Side-chain replacements in a minibinder against an OmpR/PhoB-type domain protein

A methionine on a helix of the target, ringed by aromatic side chains of the binder, was the most distinctive residue of the starting site. The target was an OmpR/PhoB-type domain-containing protein from Nitrobacteraceae, and the binder was a helical miniprotein of 69 residues. All structures and effects on binding were computational judgments of a modelled interface, and none was measured.

Target sequence: MTELSKQELVVKVAALTATIEDMRRSMVLAASLPAGWRLTPKERDLFLALISNETVTKPMAMVILYGANQDGRETHSVDVFISRIRRKTEDHSVTIETINRTGYRLVDRLVWAKTLKLDTCVAH

Starting binder sequence: DYKELYEAAKSSDFRKAMEKAPKELREDYAILQYVAENGPGGDEKLEKALEKAMQLFIFVVYFYYFFFR

The binder's third and fourth helices lay along the target from K6 to that methionine, M27, and the fourth also reached target L48, S52, V63 and I64. Each round was compared with the parent sequence, the best design up to that point.

Round 1 combined N38Q and K52H. Binder N38 had no steady target contact, while K52 hydrogen-bonded to the backbone of target A68. Predicted affinity rose, and both replacements entered the parent sequence. Q38 made no steady contact either, but H52 lay against target V63, G67 and A68. A compact ring may have suited this patch better than a flexible lysine, although neither replacement was tested alone.

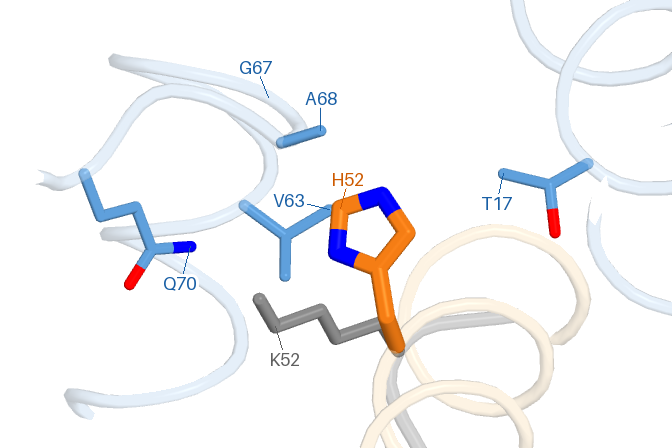
K52H beside target V63, G67 and A68, with the old side chain gray, the new one orange and target residues blue. Only one of the repeated predictions is pictured each time, with dashes for its possible hydrogen bonds; a bond that most other predictions lack is treated as absent in the text.

Round 2 paired A49E with R69E, at binder residues that only grazed target V13 and K117, respectively. The pair was predicted to impair binding and was dropped. E49 brushed target V13, A14 and T17, E69 stayed marginal, and binder D28 lost its contacts with target L16 and I20. A carboxylate may have been poorly suited to the largely nonpolar surface around V13.

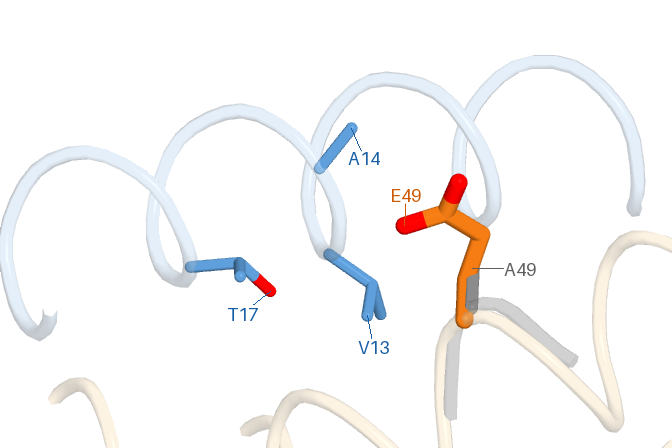
A49E beside target V13, A14 and T17.

In round 3, F63Y added a hydroxyl to a binder ring that sat among target M27, V28, L48 and S52. Predicted binding was reduced, so F63 stayed. Tyrosine touched the same residues, which suggested that the cost lay in placing a polar group in a mostly hydrophobic pocket.

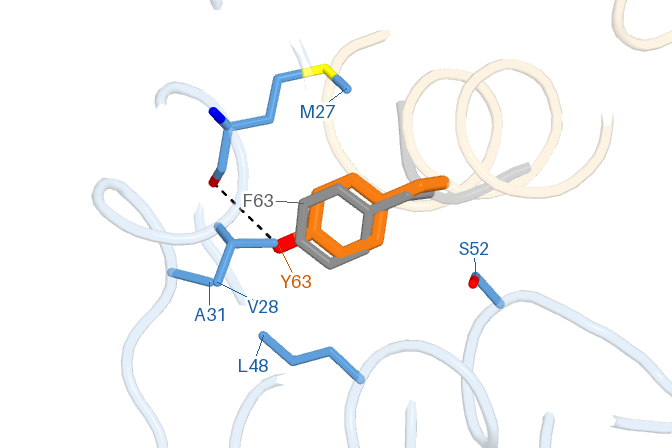
F63Y among target M27, V28, L48 and S52.

Round 4 introduced P40L and Q55F. Binder P40 made glancing contact with target K6, and Q55 rested on target P59, M60 and V63. The result was a predicted loss, and neither was kept. L40 had no steady partner, while F55 shifted to target M60 and I64. Removing proline may have loosened the loop between the binding helices, but the larger ring could equally have been responsible.

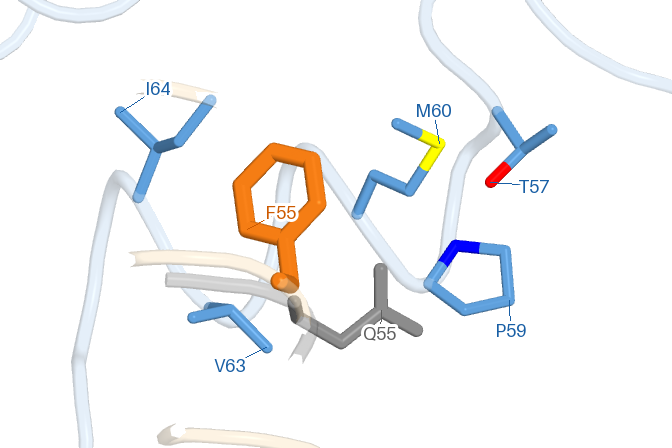
Q55F near target P59, M60, V63 and I64.

Round 5 tested F68Y, where the binder's phenylalanine lay on target M27 and A30. Predicted binding was essentially unchanged, and the parent sequence was retained. Y68 kept M27 and hydrogen-bonded to its backbone, but no longer rested on A30. This position near the binder's end apparently accommodated a hydroxyl without profiting from it.

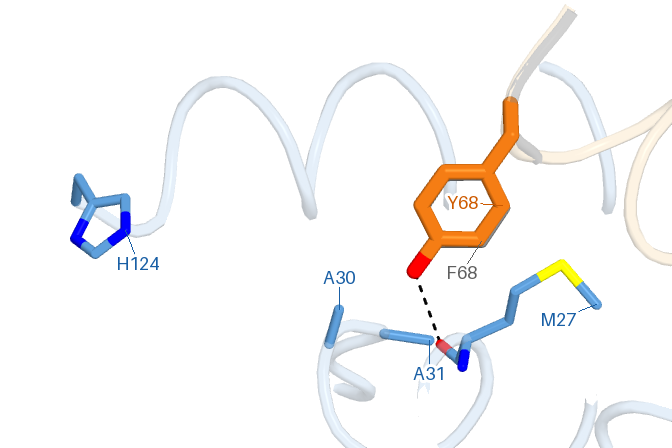
F68Y beside target M27 and A30.

Round 6 made the replacements A49G, Q55W and L56H. Binder A49 was marginally in reach of target V13, Q55 touched P59, M60 and V63, and L56 sat against I20, E21 and V63. Predicted affinity fell sharply, and the variant was discarded. It could not be placed reliably on the target. Glycine may have weakened the helix, tryptophan crowded the interface, or histidine disrupted nonpolar packing.

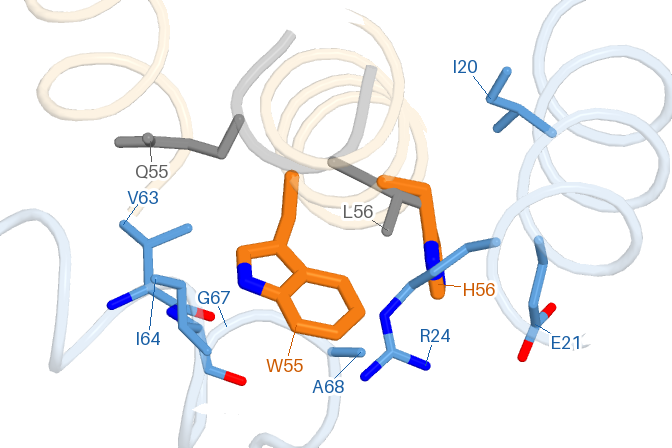
L56H and Q55W near target I20, E21, R24, V63 and I64.

In round 7, L46R replaced a binder leucine that contacted target K6, L9 and V10. This alone brought a large predicted loss, and L46 was retained. No dependable binding arrangement emerged. Arginine probably suited the site badly, putting a long, positively charged side chain against two hydrophobic residues and next to a lysine.

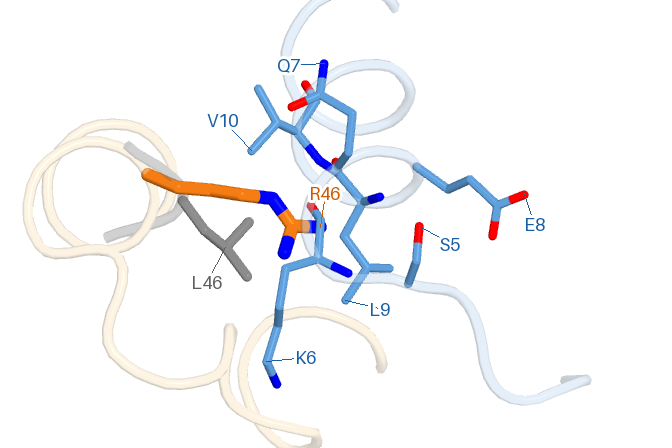
L46R laid onto the earlier design's pose, near target K6, L9 and V10.

Round 8 examined L32M at a binder position resting on target L16. The replacement was predicted to impair binding and was not adopted. M32 still reached L16, but contacts between binder D28 and target I20, and between binder L46 and target K6, disappeared. Branched leucine may have seated the helix better than flexible methionine.

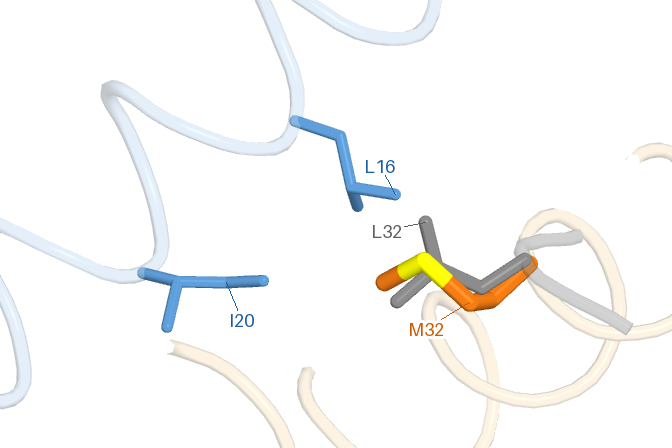
L32M beside target L16 and I20.

Round 9 joined D43Q to L46M. Binder D43 lay against target K6, and L46 covered K6, L9 and V10. Predicted binding was greatly reduced, and both were rejected. The model found no convincing complex. Losing the negative charge near K6 or the shape of leucine could each have contributed, the latter being consistent with round 7.

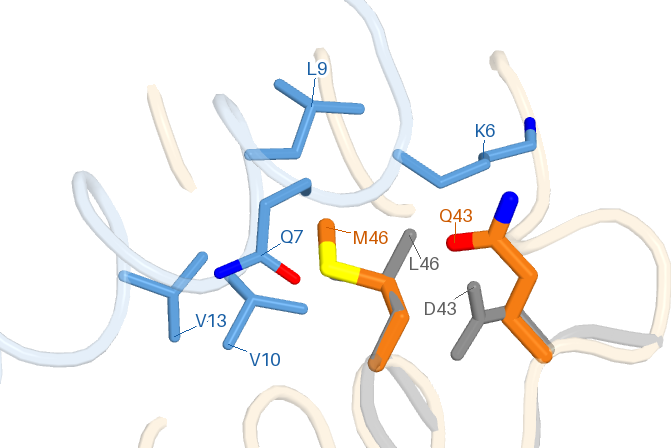
L46M and D43Q laid onto the earlier design's pose, near target K6, L9, V10 and V13.

Round 10 tried F63I in the pocket where the binder's ring met target M27, V28, L48 and S52. Predicted affinity dropped steeply, leaving the parent sequence as it was. The variant's position on the target was uncertain. Together with F63Y, this suggested that the pocket needed both the reach of an aromatic ring and a nonpolar tip.

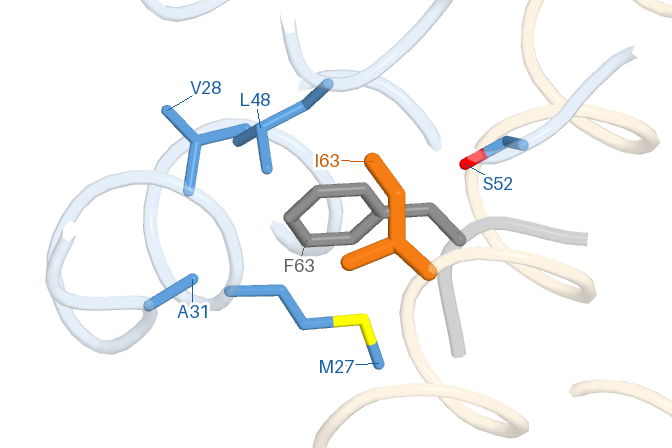
F63I among target M27, V28, L48 and S52.

In round 11, F59Y altered a binder ring that touched target R24, A49 and I64. The replacement was predicted to improve binding and joined the parent sequence. Y59 kept those partners and added target M60. With an arginine alongside, this site was plausibly more hospitable to a hydroxyl than the F63 pocket, although no hydrogen bond from Y59 appeared in this model.

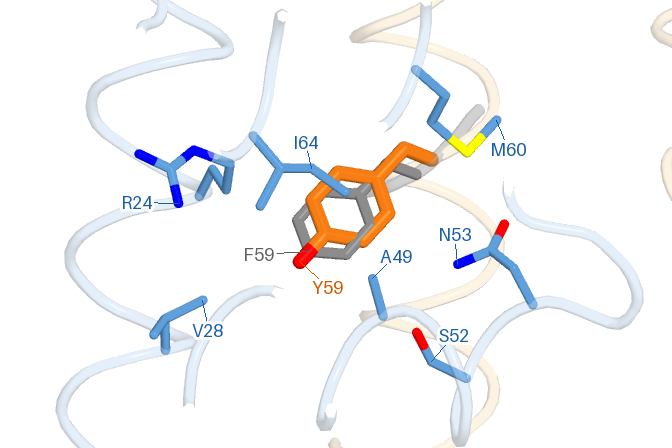
F59Y among target R24, A49, M60 and I64.

Round 12 combined Y59I and F66K. Binder Y59 contacted target R24, A49, M60 and I64, while F66 lay on I51, S52, L110 and A113. A large predicted loss followed, and the pair was set aside. No trustworthy interface was modelled. Both replacements removed rings from largely hydrophobic surroundings and one added a charge, so either could have been at fault.

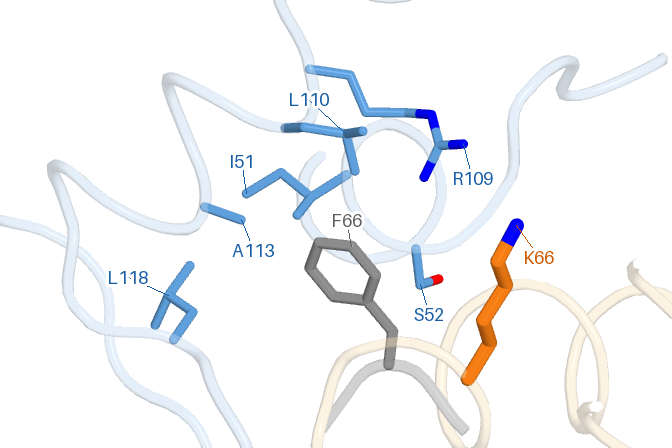
F66K laid onto the earlier design's pose, near target I51, S52, L110 and A113.

Round 13 tested D28T, at a binder aspartate touching target L16 and I20. Predicted affinity fell, and D28 stayed. T28 lay on target I20 and M23, while binder I31 lost target M1 and K12. Threonine might have seemed the better match for this nonpolar surface, and the contacts did not clearly explain the result.

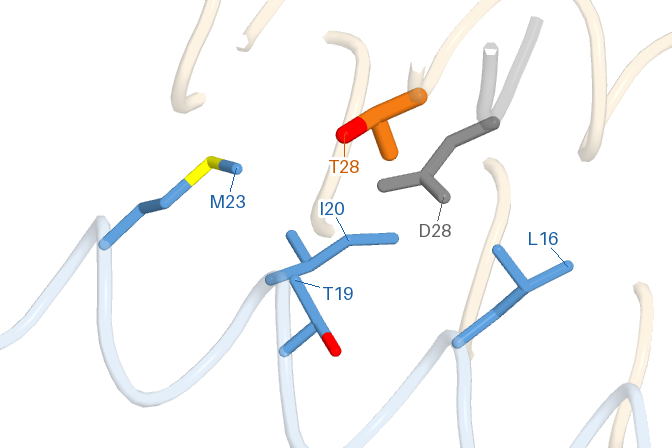
D28T near target L16, I20 and M23.

Round 14 paired D43N with F68W. Binder D43 now only skimmed target K6, and F68 covered target M27 and A30. Predicted binding was reduced, and neither replacement was carried forward. N43 pressed against K6 but lacked a complementary charge, and W68 left both former partners for target C121. Either the neutralized aspartate or the displaced ring could have accounted for the loss.

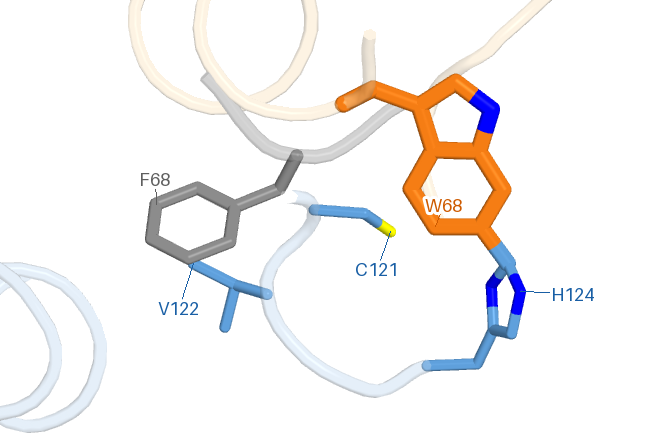
F68W near target C121, V122 and H124, with the old binder laid onto the new pose.

Round 15 comprised P40E, H52T and Q55R. Binder P40 grazed target K6, H52 touched V63, and Q55 touched P59. The set was predicted to impair binding and was dropped. E40 remained peripheral and R55 kept P59, but T52 had no steady partner. Threonine was perhaps too short to reach V63, though its effect was not isolated.

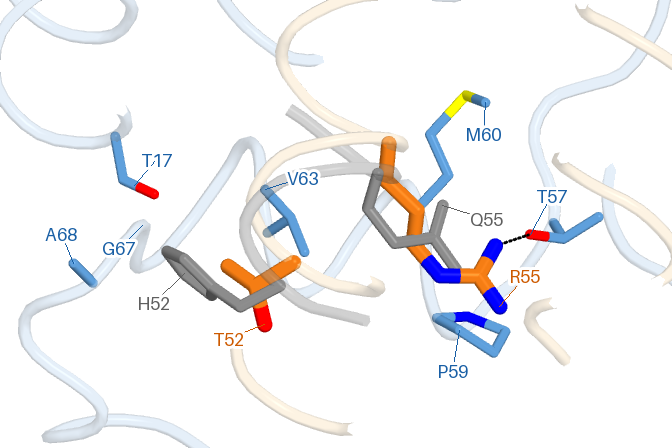
Q55R and H52T near target P59, V63, G67 and A68.

Round 16 introduced L56R, V60I and F68L. Binder L56 contacted target I20, E21 and V63, V60 contacted I20, R24 and M27, and F68 contacted M27 and A30. Predicted affinity fell substantially, so the parent sequence stood. The complex could not be modelled with confidence. Arginine against I20 was a plausible cause, as were crowding at position 60 and the missing ring at 68.

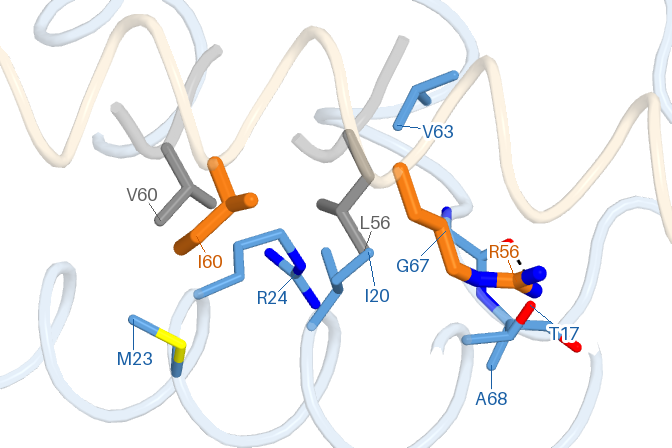
L56R and V60I near target I20, R24 and V63.

In round 17, F68I accompanied R69K. Binder F68 rested on target M27 and A30, whereas R69 had no steady contact. The outcome was a predicted loss, and both were discarded. I68 held only M27, and K69 remained unengaged. Reduced coverage by the smaller isoleucine was a possible reason, although tyrosine had given up A30 without penalty while gaining a hydrogen bond.

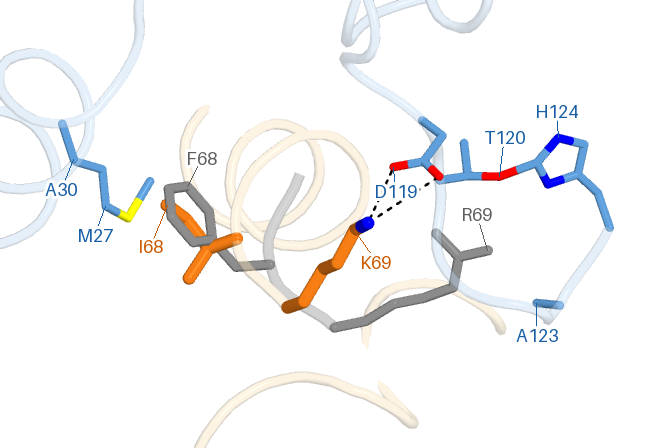
F68I and R69K near target M27, A30 and A123.

Round 18 combined L5I, D28T and G42I. Binder L5 and G42 had no steady target contacts, and D28 touched target L16 and I20. Predicted binding was improved, and all three entered the parent sequence. I5 stayed out of contact, T28 lay on I20, and I42 brushed target L9. Elsewhere, binder D13, E24 and Y34 gained target V63, M23 and L4, respectively. Since D28T alone had been unfavorable, the gain probably depended on one or both isoleucines, perhaps through a change in how the helices sat.

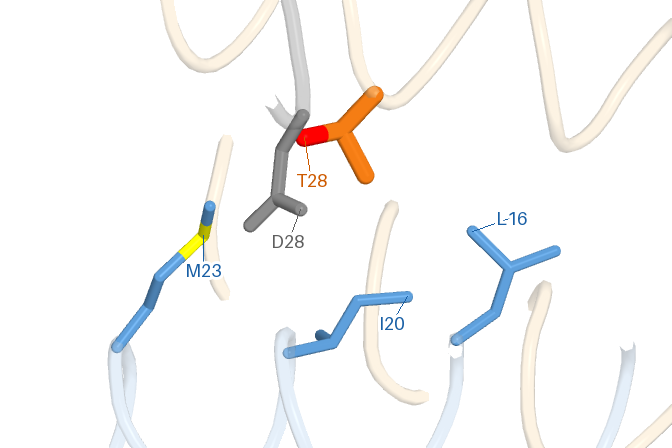
D28T near target L16, I20 and M23.

Round 19 made the replacements L32I, L56I and Y62H. Binder L32 touched target L16, L56 touched I20 and E21, and Y62 touched V63 and G67. Predicted binding was much reduced, and the variant was rejected. The binder shifted on the target, although both isoleucines kept the old partners and H62 hydrogen-bonded to target N53. Branching close to the helix backbone or the loss of tyrosine's packing may have driven the shift.

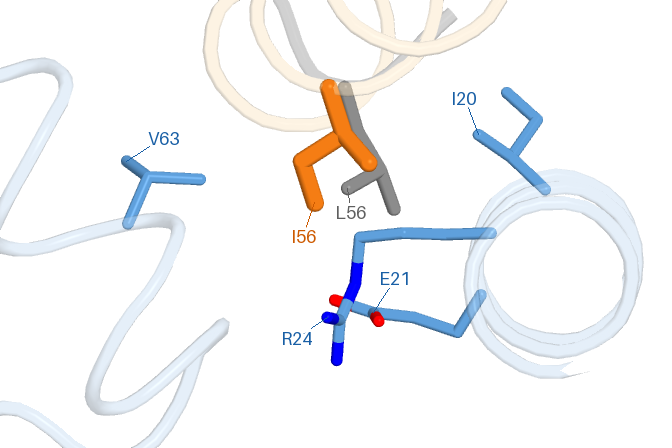
L56I near target I20, E21 and V63, with the old binder laid onto the new pose.

The best design was that of round 18, carrying L5I, D28T, N38Q, G42I, K52H and F59Y. Its interface was modelled with confidence, and its predicted binding was far better than at the start.

Final binder sequence: DYKEIYEAAKSSDFRKAMEKAPKELRETYAILQYVAEQGPGIDEKLEKALEHAMQLFIYVVYFYYFFFR

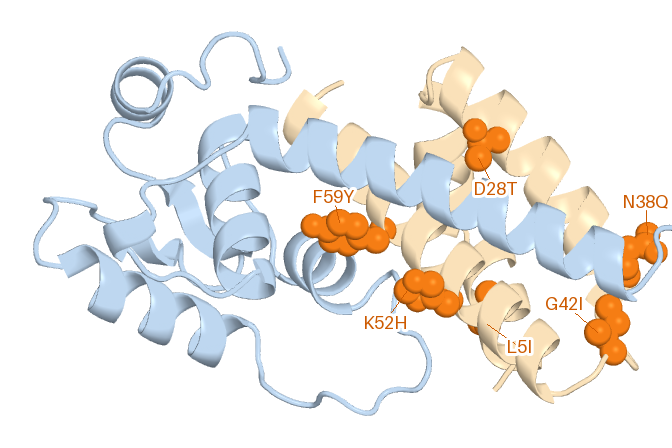
The whole final complex, with the target pale blue, the binder pale orange and side chains that differ from the start shown as orange spheres.

Overall, the predictions favored hydrophobic side chains of particular shapes along the target helix, with polar groups placed selectively. The clearest preferences were binder L46 on target L9 and V10, L32 on target L16, and F63 among target M27, V28 and L48. Position 59 favored tyrosine, which in the final model hydrogen-bonded to target R44 and D45, and position 68 accepted phenylalanine or tyrosine over target M27. Binder L56 and V60 on target I20, the rings of Y62 and F66, and the salt bridge from D43 to target K6 also appeared worth keeping, though they were only changed in combinations. T28 was favored only alongside I5 and I42. The predictions argued against charge on the nonpolar patches, a hydroxyl at position 63, and swapping aromatic rings or well-seated leucines for other shapes merely because these were also hydrophobic.